# Mutating a minibinder against a lipocalin-like protein

The target is a bacterial lipocalin-like domain-containing protein: MPFKLLAFLSYTFGLIAHAATPAAPAPAAAVLLGTWQVDLRPTPDAPPYFQELVITAVDGQTFTGTFYGAPLSEGRLNTAWGTVRIAFATADGSGPYHHSAVLKGDTLEGLTNSTGRDFLAYWSAKKP

The starting binder has 64 residues: NIKEIEKEIEFIREALGDDLNWEVNMYLAAYDKAFEAGDKKSYEKAGRFLLKALRKEYKAYLAQ

The site is mostly loops, presenting the target's P42, Y49, Y68 and F119 alongside polar D45, S94 and R117, while strands contribute D92, Y97 and A121. The binder lays helix 2 against this surface and makes polar contacts from helix 3. All structures and binding effects here are computed, not measured. Each mutant is compared with the baseline, the best design so far.

## N25Q

What does a longer amide do in helix 2? Predicted affinity is essentially unchanged, so N25 stays. Asparagine and glutamine alike only graze the target's Y49 and Y68.

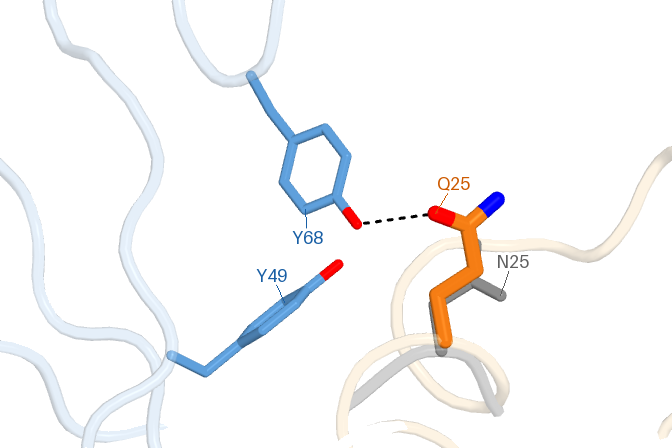
N25Q beside Y49 and Y68, with the old side chain gray, the new one orange and target residues blue. The close-ups each come from a single predicted structure, whose polar contacts are dashed; the text counts only contacts that most of the models share.

## E57Q

Does the charge at position 57, in helix 3, matter? Removing it gives a far poorer predicted binder, and E57 stays. Glutamate forms a salt bridge with the target's R117, whereas the mutant cannot be placed reliably. The starting interface may depend on that charge pair.

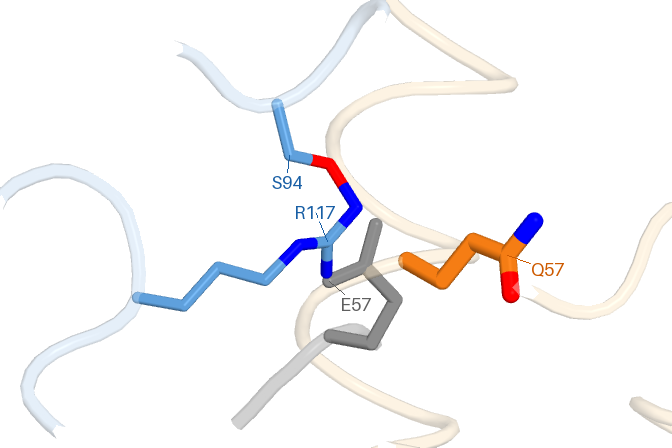
E57Q with the target's S94 and R117.

## W22L

What happens when leucine replaces the tryptophan in helix 2? Predicted affinity increases greatly, and W22L enters the baseline. Tryptophan contacts the target's L40, F67, Y68, Y97, T112, F119 and A121. Leucine keeps only Y68 and Y97, but its backbone gains a hydrogen bond to the target's D92. Perhaps the smaller hydrophobic side chain lets the helix seat better: touching more residues need not mean fitting well.

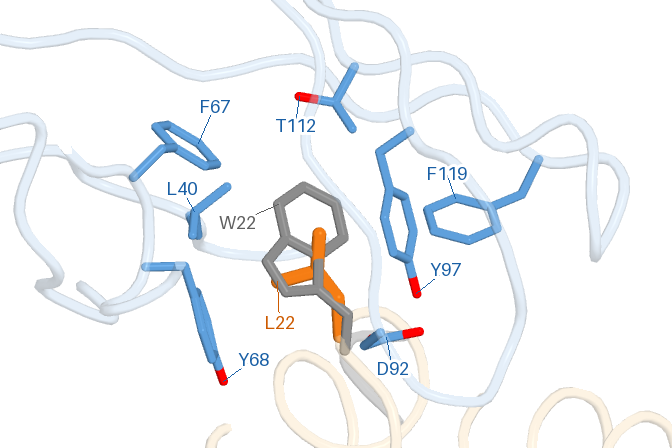
W22L among the target's L40, F67, Y68, D92, Y97, T112 and F119.

## A29S

How does a hydroxyl fare farther along helix 2? It is predicted to be beneficial and is carried forward. Serine rests against the target's Y49, as alanine does, and the binder's K33 gains a hydrogen bond to the target backbone at P48. The benefit may therefore be indirect.

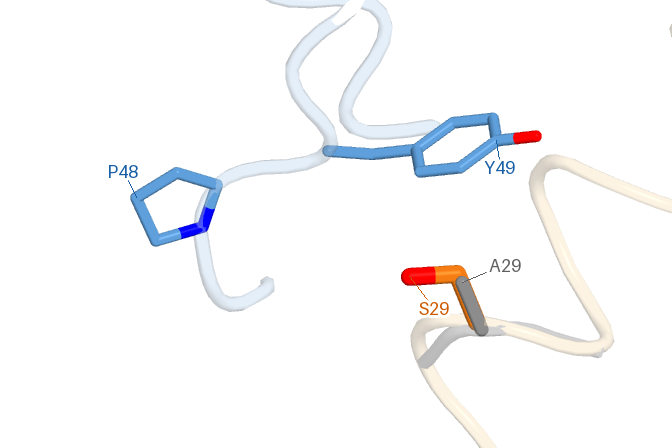
A29S beside the target's P48 and Y49.

## E23A

Can alanine stand in for glutamate 23 in helix 2? Predicted affinity decreases sharply, so E23 remains. Glutamate lies against the target's F119, and the mutant has no dependable pose. Losing that packing may contribute, although the charge disappears too.

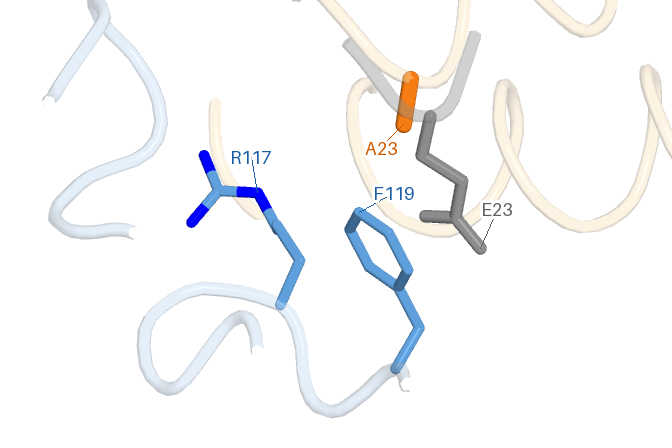
E23A laid onto the earlier design's pose, near the target's R117 and F119.

## K56W

What if an aromatic ring replaces lysine in helix 3? The mutation is predicted to be strongly deleterious and is dropped. Lysine hydrogen-bonds to the backbone of the target's R117. Tryptophan leans on that residue instead, while the binder's E57 loses its own packing there. Bulk seems a poor substitute for a flexible hydrogen-bond donor.

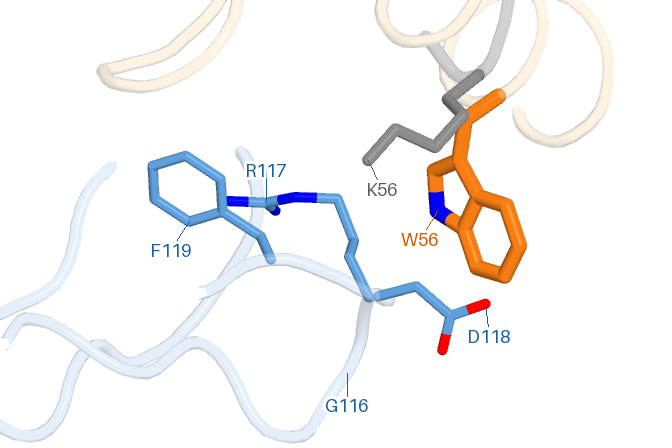
K56W with the target's G116, R117, D118 and F119.

## D39N

Does neutralizing an aspartate in a binder loop change anything? The mutation is predicted to be neutral, and the baseline stands. Neither side chain has a lasting target contact. Elsewhere, the binder's K56 gains packing against the target's R117, while the binder's M26 loses it against the target's L40.

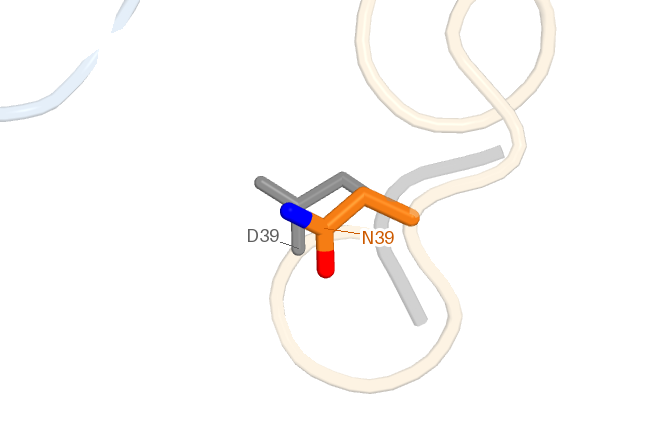
D39N, with no target residue near enough to draw.

## S29D

How is a negative charge received at position 29? Predicted affinity holds about level, so serine stays. Aspartate still meets the target's Y49, suggesting room for either small polar residue. The backbone hydrogen bond from the binder's L22 to the target's D92 disappears without an evident net cost.

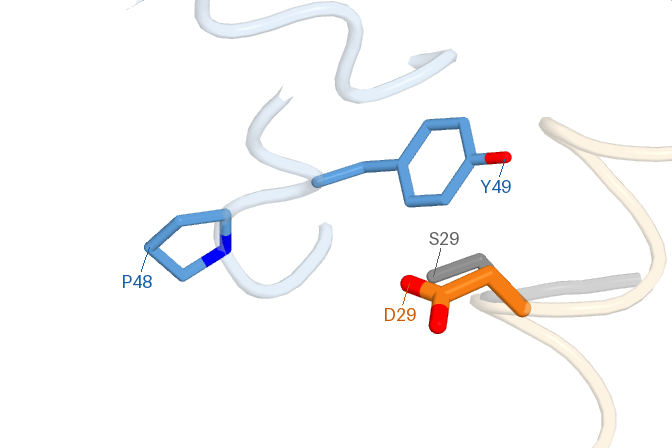
S29D beside the target's P48 and Y49.

## L22S

What about making position 22 smaller still, and polar? This mutant is a much poorer predicted binder, and leucine is retained. Contacts with the target's Y68, Y97 and D92 vanish, and the binder adopts a different pose in which serine merely brushes the target's F119 and L120. Together with tryptophan, this suggests that the position favors a hydrophobic side chain of intermediate size.

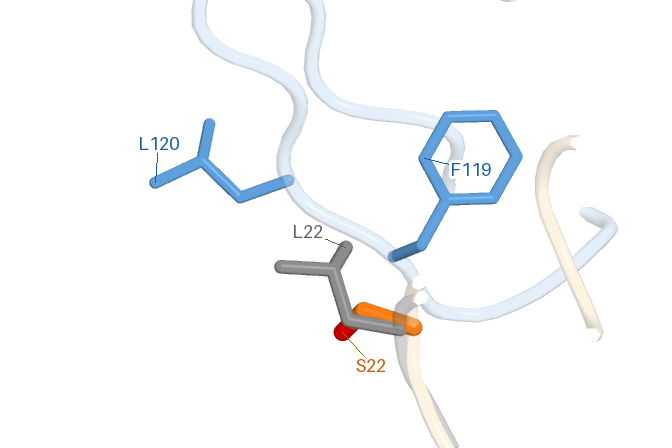
L22S near the target's F119 and L120, with the old binder laid onto the new pose.

## E57Q

What does E57Q do in a baseline carrying W22L+A29S? Here predicted affinity increases, and the mutation is kept. Glutamate hydrogen-bonds to the target's S94 and both packs and pairs its charge with the target's R117. Glutamine only skims S94, but the binder's neighboring K56 gains a hydrogen bond to the target backbone at D118.

Possibly the altered helix 2 now holds the pose without the salt bridge, letting helix 3 adjust. The same mutation can have opposite predicted effects in different backgrounds.

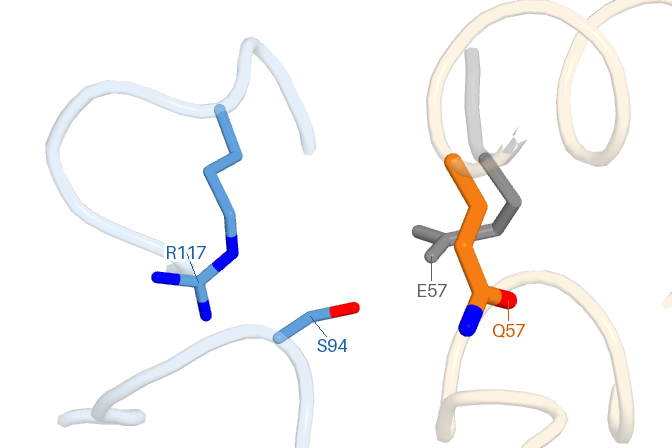
E57Q with the target's S94 and R117.

## A30Y

What comes of a tyrosine at position 30 in helix 2? The mutant is a comparable predicted binder, so alanine stays. Alanine touches the target's P42, while tyrosine also reaches the target's A46 and P47 and hydrogen-bonds to its D45. The contacts do not explain why these additions bring no gain.

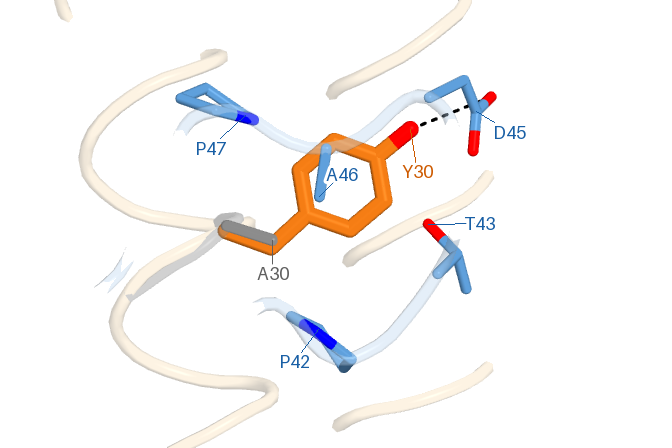
A30Y with the target's P42, T43, D45, A46 and P47.

## E23D

Suppose position 23 keeps its charge but loses a methylene group: what follows? Predicted affinity decreases steeply, and the mutation is set aside. Aspartate still meets the target's F119, but nearby contacts shift. The binder's N21 trades packing on the target's S94 for R117, its L22 loses the backbone bond to the target's D92, and its M26 leaves the target's F119. Charge alone appears insufficient, and glutamate's length may help position the helix.

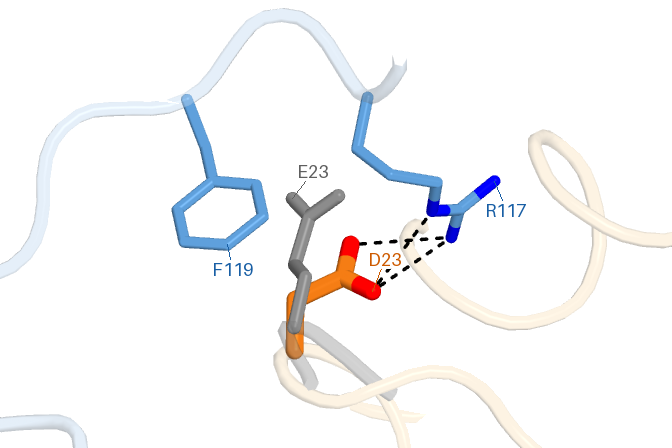
E23D near the target's R117 and F119.

## E23M

Would a long, uncharged side chain serve there? Methionine is predicted to be highly deleterious, so glutamate remains. Although methionine often suits aromatic neighbors such as the target's F119, which glutamate touches, no convincing pose emerges. Length alone seems insufficient too.

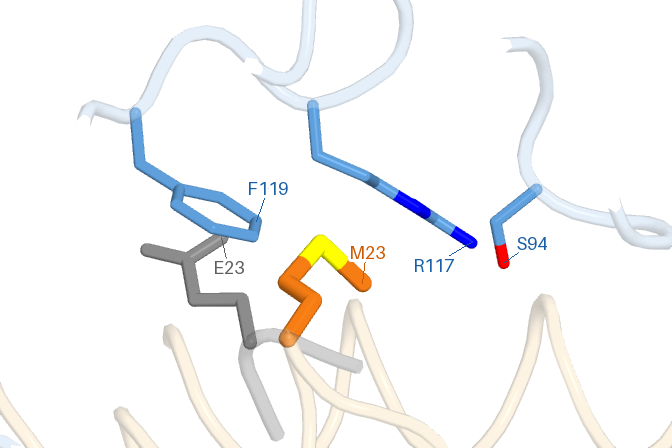
E23M with the target's S94, R117 and F119.

## Y27L

How does leucine compare with tyrosine at position 27 in helix 2? It makes a far poorer predicted binder, and Y27 stays. Both residues contact the target's P42, so the contacts leave the loss unexplained. One possibility is that a flat aromatic face suits the proline ring better.

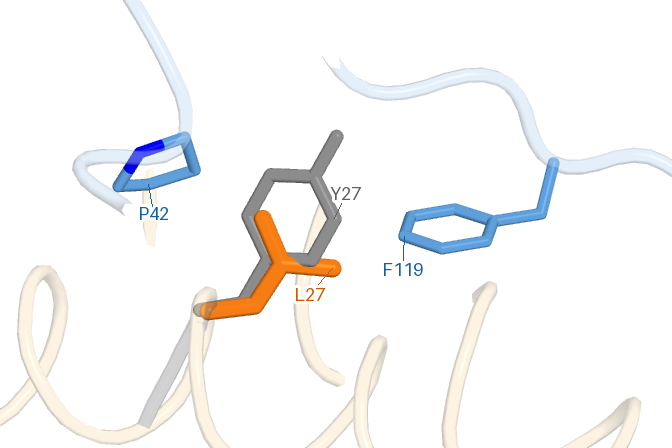
Y27L beside the target's P42 and F119.

## M26H

Can histidine take methionine's place in helix 2? Predicted affinity decreases greatly, leaving the baseline unchanged. Methionine nestles among the target's L40, P42, Y49, F119 and A121, whereas the mutant's placement is uncertain. A rigid, polar ring probably fits this hydrophobic patch less well than a flexible, nonpolar chain.

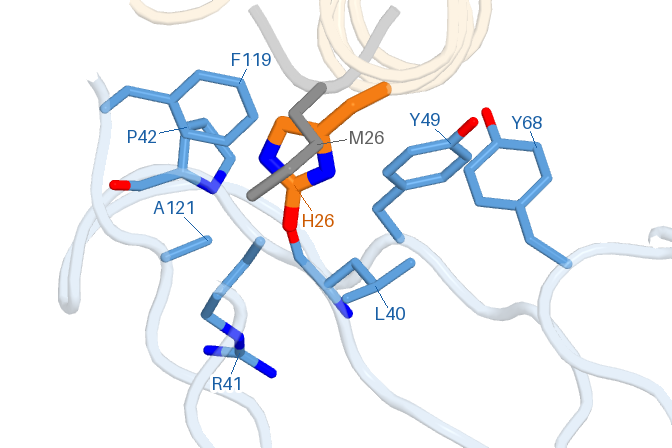
M26H among the target's L40, R41, P42, Y49, Y68, F119 and A121.

## E23W

What does a large aromatic side chain do at position 23? It is predicted to be severely deleterious and is not kept. With tryptophan replacing the glutamate that lies against the target's F119, there is no trustworthy pose. Alongside alanine, aspartate and methionine, this suggests that length and charge matter together, though no salt bridge is seen to explain the role of charge.

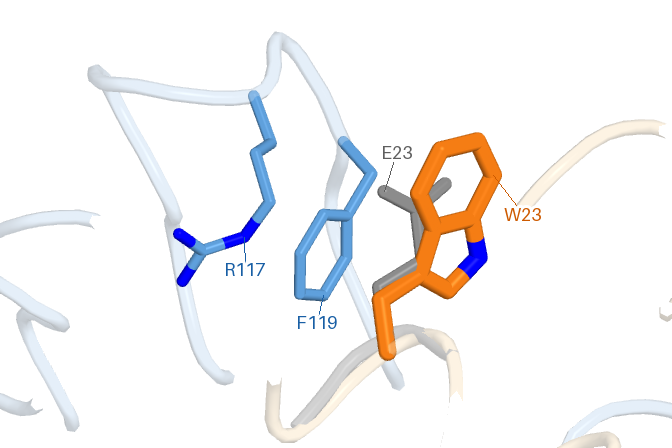
E23W near the target's R117 and F119.

## What this target wants from a binder

The best design is W22L+A29S+E57Q, a far better predicted binder than the start, with a confidently modelled interface: NIKEIEKEIEFIREALGDDLNLEVNMYLSAYDKAFEAGDKKSYEKAGRFLLKALRKQYKAYLAQ

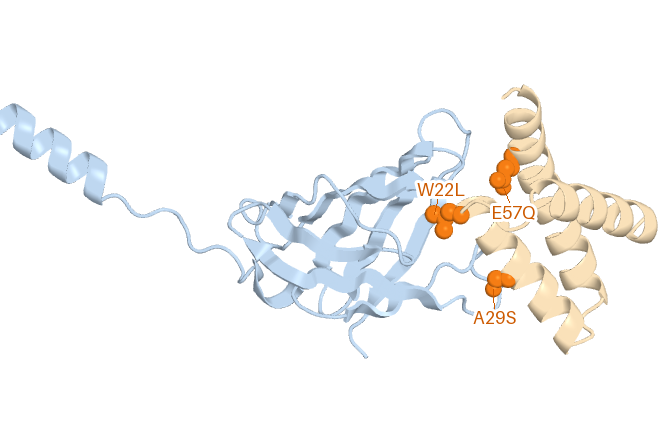
The final complex, with the target pale blue, the binder pale orange and side chains that differ from the start as orange spheres.

The predictions favor an interface carried by helix 2. It has a medium-sized hydrophobic residue at 22 against the target's Y68 and Y97, glutamate at 23 against its F119, methionine at 26 in its hydrophobic patch, and tyrosine at 27 on its P42. A small polar residue suits binder position 29, beside the target's Y49, while enlarging position 25 or 30 as tried here adds little.

On helix 3, the predictions favor lysine at 56, bonding to the target backbone at R117 and D118. Glutamine at 57 is favored with W22L+A29S present, but strongly disfavored in the starting design. They also argue against tryptophan or serine at 22, histidine at 26, leucine at 27, tryptophan at 56 and every tested replacement of E23.